Q: The target is a bacterial SCP orthologue domain-containing protein from Bifidobacterium psychraerophilum: MSVIRNQDLESGRAALERWHGLALHQAAAGDAKAHVDLPRKDYAMAVRYSLYLLTLRAPGGAVEVRVAPWGAVKILDGPSSDPHNLTPPDTIELDPDVWLRVACGITSWSSERDSGHISAMGERDDLSRLLPLLSAEHPQA

The starting nanobody, numbered sequentially, is: EVQLVESGGGLVQTGDSLRLSCAASGSDLRRRIMAWFRQAPGKQRELVARVAILFPPAYADFAKVRFTISRDTAKQTVYLQMSSLRPEDTAVYYCAVLEDGKFYWGQGTQVTVSS

Computed backbone of the complex, before any changes:
């Protein structure tokens, strides 16, 4: 089950772009970690779209990434993806603002983790190699 | 620590073009958000244009038609091509990179547009 419907992808992309623009404006004013003032609906769509992009980058089922209340995805290949494996997936949990900051490259994964903003359980507890997200249309090395 | 050096500013006349350059060291520009800002005397620093990772470049309203931001990752350089310059474009132009929630600024380059 996808975290976002195909018909909502453009709306999700637009919501993420709005969040990103406001976050950059706040960063330039010295408030990079302040809550971005967006309607609740746009926050939900921005989170879901960015989680969708993460699943494209790292498909699998070994790690569950939770961004409550808007969504969760499973990513990365590993033993927990096997239906015969009784071990539950590793988990990562973080607030929407924290997720959107690292996904868009406002802050680094390590900085947010070191600040205590990321809750992780299990072996796969570091997504820094997957972030920030890259556009599916304009991948860059 | 990232270091940014702007160049290409100067005194020009209304209607002229200029290309500003920003050389970066200490950071891989491919995975960084970069921007040009400007500050006229007595005014706040304002965004001119940005290049992002996930999205196409974005521009302030006054820049959308006349200015183009671009990035050459091989040279670790960001450019601002300015055309149809006007006296109200007179300002110090700053290159900036976003690193871990904080913008780092170059020294700035003066652009002065005479009538």
């Amino acid at each position: 089950m996808s975290v976002i419907r195909n018909q909502d992808l453009e709306s999700g992309r637009a919501a993420l772009e709005r969040w990103h623009g406001l976050a950059l404006h706040q960063a330039a004013a010295g408030d990079a970690k302040a809550h971005v003032d967006l309607p609740r609906k746009d926050y939900a769509m921005a989170v879901r779209y960015s989680l969708y992009l993460l699943t494209l980058r790292a498909p699998g089922g070994a790690v569950e990434v939770r961004v409550a209340p808007w969504g969760a995805v499973k990513i990365l290949d590993g033993p927990s993806s096997d239906p015969h494996n009784l071990t539950p997936p590793d988990t990562i949990e973080l607030d929407p603002d924290v997720w959107l900051r690292v996904a868009c490259g406002i802050t680094s994964w390590s900085s947010e983790r070191d600040s205590g903003h990321i809750s992780a359980m299990g072996e796969r507890d570091d997504l820094s190699r997957l972030l920030p997200l890259l556009s599916a249309e304009h991948p860059q090395a | 620590e990232v270091q940014l050096v702007e160049s290409g500013g100067g005194l020009v006349q209304t209607g002229d073009s200029l290309r500003l350059s920003c050389a970066a060291s200490g950071s891989d520009l491919r995975r960084r958000i970069m921007a040009w800002f400007r500050q006229a005397p007595g005014k706040q620093r304002e965004l001119v244009a940005r290049v992002a990772i996930l999205f196409p470049p974005a521009y302030a309203d006054f820049a959308k038609v006349r200015f183009t931001i671009s990035r050459d990752t091989a040279k670790q350089t960001v450019y601002l091509q300015m055309s149809s310059l006007r006296p109200e474009d007179t300002a110090v132009y700053y290159c900036a990179v976003l690193e871990d929630g904080k913008f780092y600024w170059g020294q700035g380059t003066q652009v002065t547009v005479s009538s």

A: All structures and outcomes here are computed predictions, not laboratory measurements.

Q: The first candidate changes the binder's R to D at position 50 and D to Y at 100. R50 touches target L24, and D100 hydrogen-bonds to target S108 and S111. What happens?

A: Computed binding goes down sharply, so the starting design remains the current lead. D50 still touches L24, while Y100 rests against S108 without hydrogen bonds. Losing those bonds probably hurts, though the charge reversal at 50 may too.

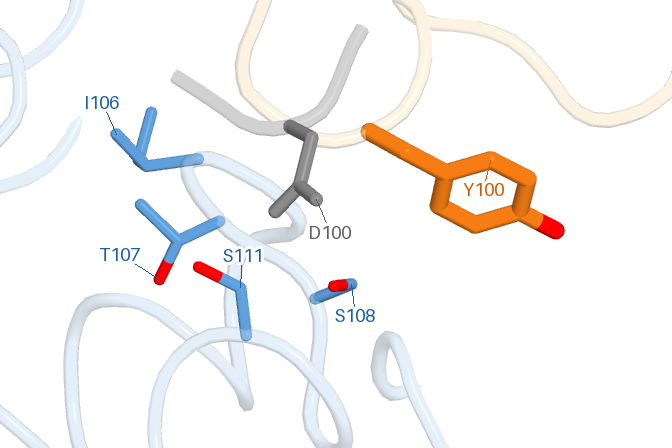
D to Y at 100 near target S108 and S111, with the old side chain gray, the new orange and target residues blue. These views use one predicted model apiece and draw its polar contacts as dashes; the discussion ignores those that don't recur across predictions.

Q: What about A to T at position 52, where alanine only grazes target H20?

A: The predicted effect is positive, making this the current lead. Threonine settles against H20, probably filling space that alanine leaves empty, although binder L54 loses contact with target L16.

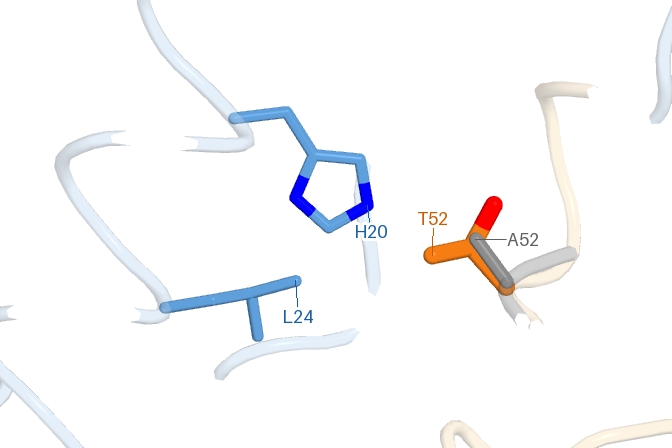
A to T at 52, near target H20 and L24.

Q: And T to H at position 52 with I to F at 53? The old residues touch target H20 and P132, respectively.

A: Computed binding goes down. H52 hydrogen-bonds to target H20 and the C104 backbone, while F53 touches target C104, P132 and L134 and forms a backbone bond with S135. These added contacts do not explain the decline.

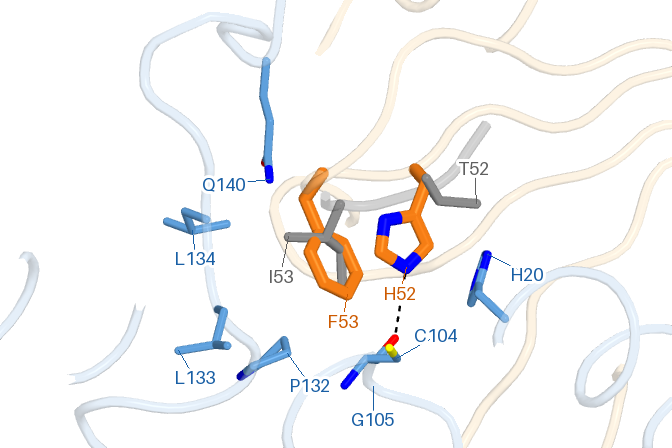
T to H at 52 and I to F at 53, near target H20, C104 and P132.

Q: Binder F55 lies against target L16, E17 and H20. How does F to L at position 55 fare?

A: The predicted effect is strongly negative. Leucine keeps those partners, but binder L54 loses target C104, and D100 its bond to target S111. The smaller side chain may shift how the binder sits.

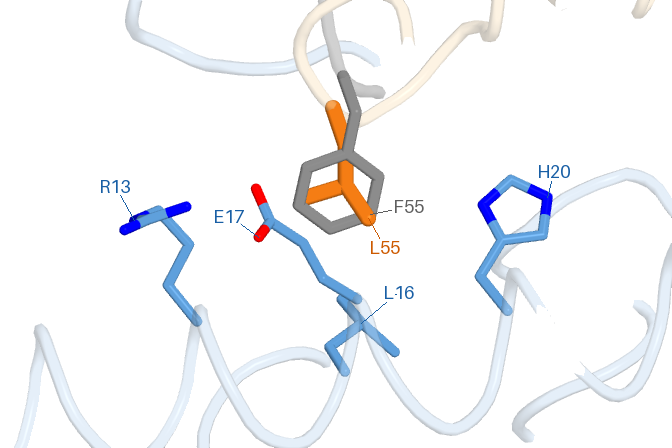
F to L at 55, near target L16, E17 and H20.

Q: Next is R to K at position 50, beside target L24, with L to F at 98, beside target I106.

A: Computed binding falls steeply. K50 retains L24, and F98 adds target L24 and A27, but binder F103 loses A27 and D100 its bond to target S111. The new ring may crowd F103, though neither substitution is isolated.

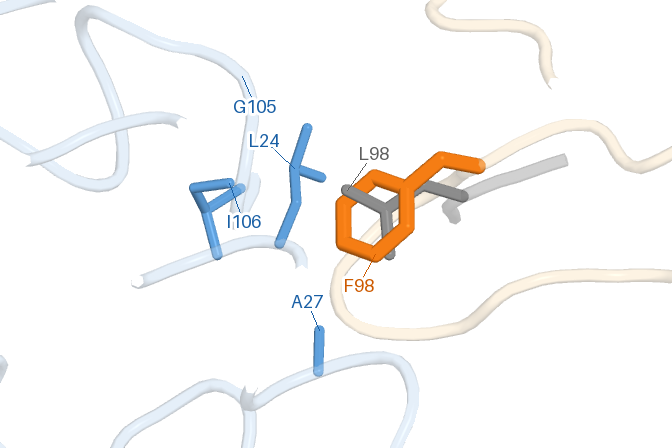
L to F at 98, near target L24, A27 and I106.

Q: What of L to N at position 54, F to K at 55, D to N at 100 and F to W at 103? In order, the old residues contact target C104, L133 and L134; L16, E17 and H20; S108 and S111; and A27 and A28.

A: The predicted effect is large and negative. No reliable binding arrangement emerges, so new contacts are unknown. Making the hydrophobic pair at 54 and 55 polar is one plausible cause.

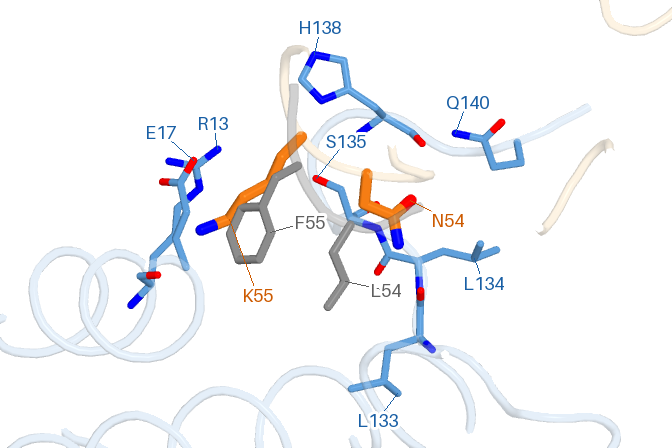
L to N at 54 and F to K at 55, overlaid on the earlier pose near target E17, L133 and L134.

Q: Another candidate has R to G at position 30, I to L at 33, T to P at 52 and G to A at 101. R30 bonds to target A141, I33 touches target L24 and G105, T52 meets target H20, and G101 shares a backbone bond with target I106.

A: Computed binding drops a long way. G30 only brushes target Q140, L33 loses G105, P52 keeps H20, and A101 keeps its bond while reaching target K33. Glycine and proline could disturb the loops, but the effects cannot be separated.

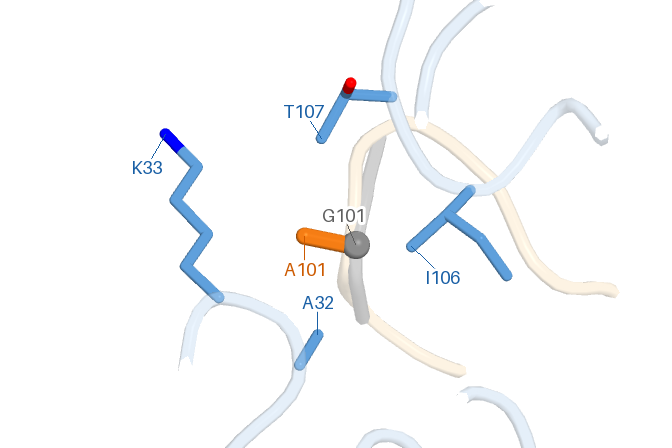
G to A at 101, near target K33 and I106.

Q: Suppose I to L at position 33 comes with L to V at 54? I33 touches target L24 and G105, and L54 target C104, L133 and L134.

A: The predicted effect is strongly negative. L33 keeps only L24, and V54 has just a backbone hydrogen bond to target S135. Valine may be too short for the hydrophobic patch, though position 33 could contribute.

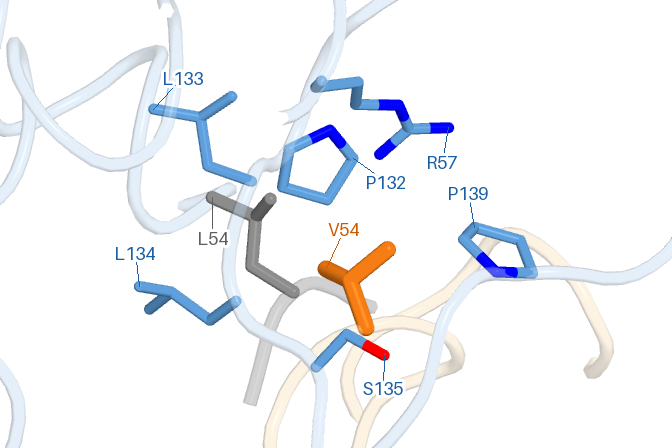
L to V at 54 near target L133, L134 and S135, with the old binder overlaid on the new pose.

Q: How about I to N at position 53, which touches target P132, and L to I at 54, on that same patch?

A: Computed binding goes up, and both substitutions join the current lead. N53 keeps P132, which binder R31 now touches too. I54 meets target L16, L53, C104 and L133, suggesting that isoleucine's branching suits this hydrophobic pocket, although N53 may share the credit.

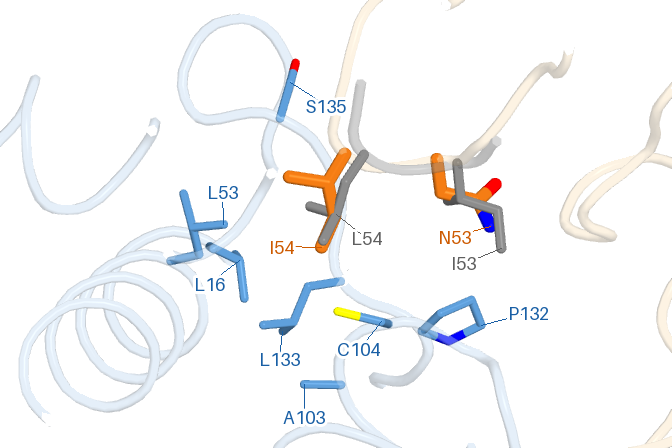
I to N at 53 and L to I at 54, near target L16, L53, C104 and P132.

Q: Now take R to S at position 30, M to S at 34, T to S at 52 and I to L at 54. The first two lack stable target contacts, T52 touches target H20, and I54 occupies the pocket.

A: The predicted effect is negative. S52 scarcely reaches H20, and L54 misses target L53. Binder R31 and N53 leave target P132, though N53 gains target L134 and S135. Looser packing at 52 and 54 is a likely reason.

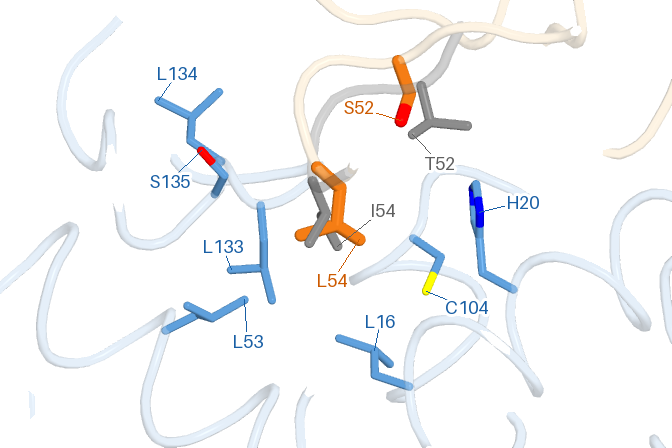
T to S at 52 and I to L at 54, near target H20, L53 and C104.

Q: What follows from N to L at position 53, beside target P132, and I to H at 54, in the pocket?

A: Computed binding goes far down. Binder L53 has no lasting contact, H54 touches only target L134, and T52 loses target H20. The pocket probably accommodates a polar ring poorly.

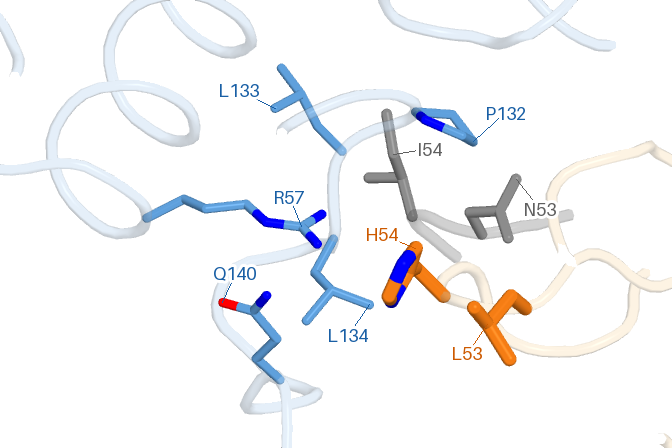
N to L at 53 and I to H at 54 near target P132 and L134, with the old binder overlaid on the new pose.

Q: Consider R to Q at position 32, M to S at 34, F to L at 55 and E to D at 99. Only F55 consistently touches the target, at R13, L16, E17 and H20.

A: Computed binding goes up, so this becomes the current lead. L55 keeps all but R13. T52 gains a hydrogen bond to H20, N53 gains target L134 and a backbone bond with S135, and binder R31 no longer sits near target R57, possibly easing charge repulsion. Since F to L alone is unfavorable in an earlier lead, its effect may depend on its neighbors, or the other substitutions may outweigh it.

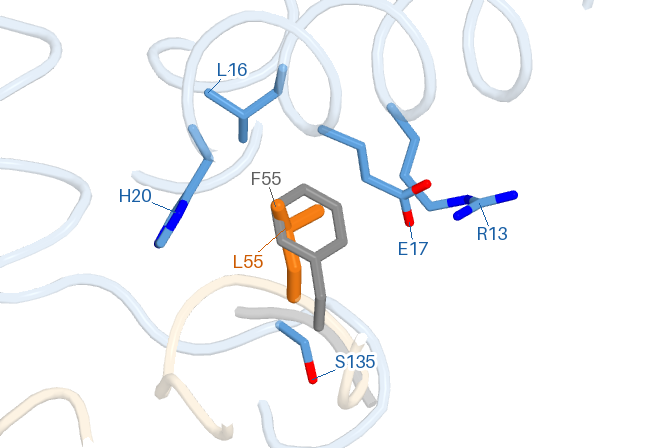
F to L at 55, near target R13, L16, E17 and H20.

Q: And F to L at position 103, whose ring covers target L24, A27 and A28?

A: The predicted effect is negative. Leucine misses L24, T52 loses its bond to target H20 as R50 gains one, and N53 leaves target P132. The broader ring seems to cover this helical surface better.

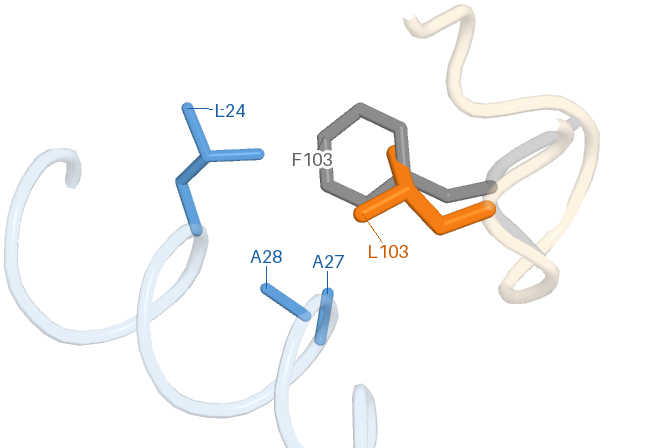
F to L at 103, near target L24, A27 and A28.

Q: What about T to S at position 52, I to L at 54, L to F at 55 and D to E at 99? T52 bonds to target H20, I54 fills the pocket, L55 touches target L16, E17 and H20, and D99 has no regular partner.

A: Computed binding falls sharply. S52 hardly meets H20, and L54 loses target L16, L53, A103 and a backbone bond to L133. Contacts at 55 and 99 are unchanged, which again suggests 52 and 54 as the cause.

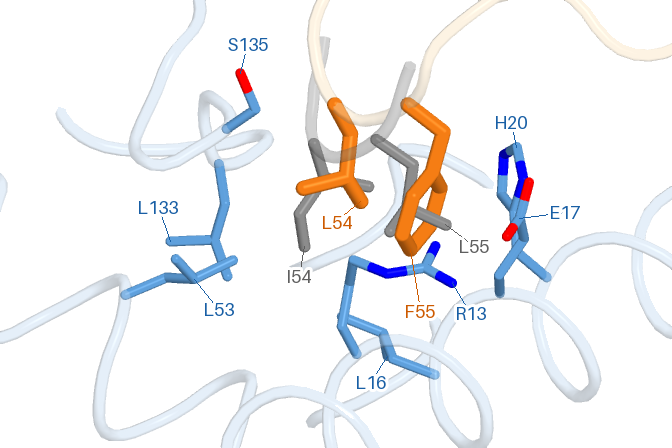
I to L at 54 and L to F at 55, near target L16, H20, L53 and L133.

Q: And R to V at position 50 with L to D at 55? R50 touches target H20 and L24, and L55 target L16, E17 and H20.

A: The predicted effect is strongly negative. V50 keeps only L24 and D55 only E17. Both lose packing, and aspartate probably repels the acidic E17.

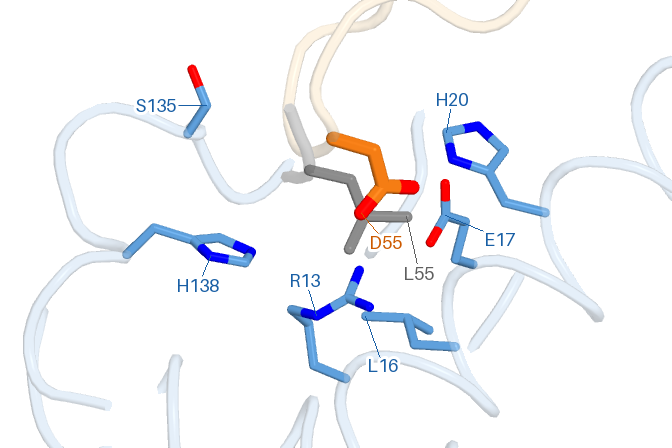
L to D at 55, near target L16, E17 and H20.

Q: Which design is best overall?

A: The current lead, whose computed binding is far above the starting design's. It carries Q32, S34, T52, N53, I54, L55 and D99: EVQLVESGGGLVQTGDSLRLSCAASGSDLRRQISAWFRQAPGKQRELVARVTNILPPAYADFAKVRFTISRDTAKQTVYLQMSSLRPEDTAVYYCAVLDDGKFYWGQGTQVTVSS

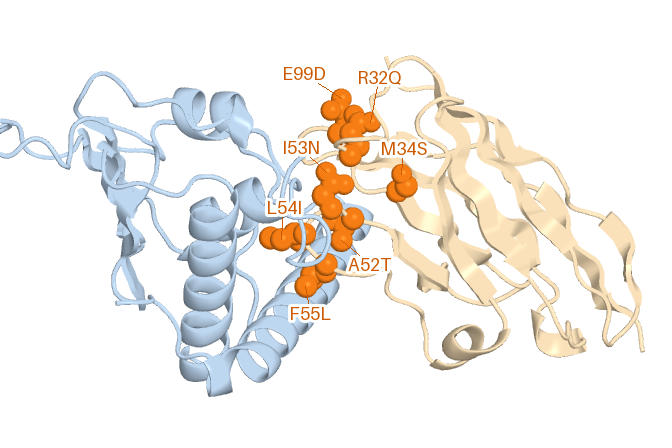
The final complex, with the target pale blue, the binder pale orange and side chains that differ from the start as orange spheres.

Q: What does this target want from a binder?

A: In CDR2, the predictions favor isoleucine at 54 for the pocket of target L16, L53, A103, C104 and L133, threonine at 52 against target H20, and asparagine at 53 beside target P132. They favor a hydrophobic residue at 55 and arginine at 50, though 50 never changes alone. In CDR3, they favor leucine at 98 and the G101 backbone against target I106, aspartate at 100 bonding to target S108, and phenylalanine at 103 across target L24, A27 and A28.

They disfavor polar or shorter residues at 54, charge at 55, serine at 52, and rings at 52, 53, 98 or 100, although these lessons come from combined substitutions. Fit appears to matter more than simply adding contacts.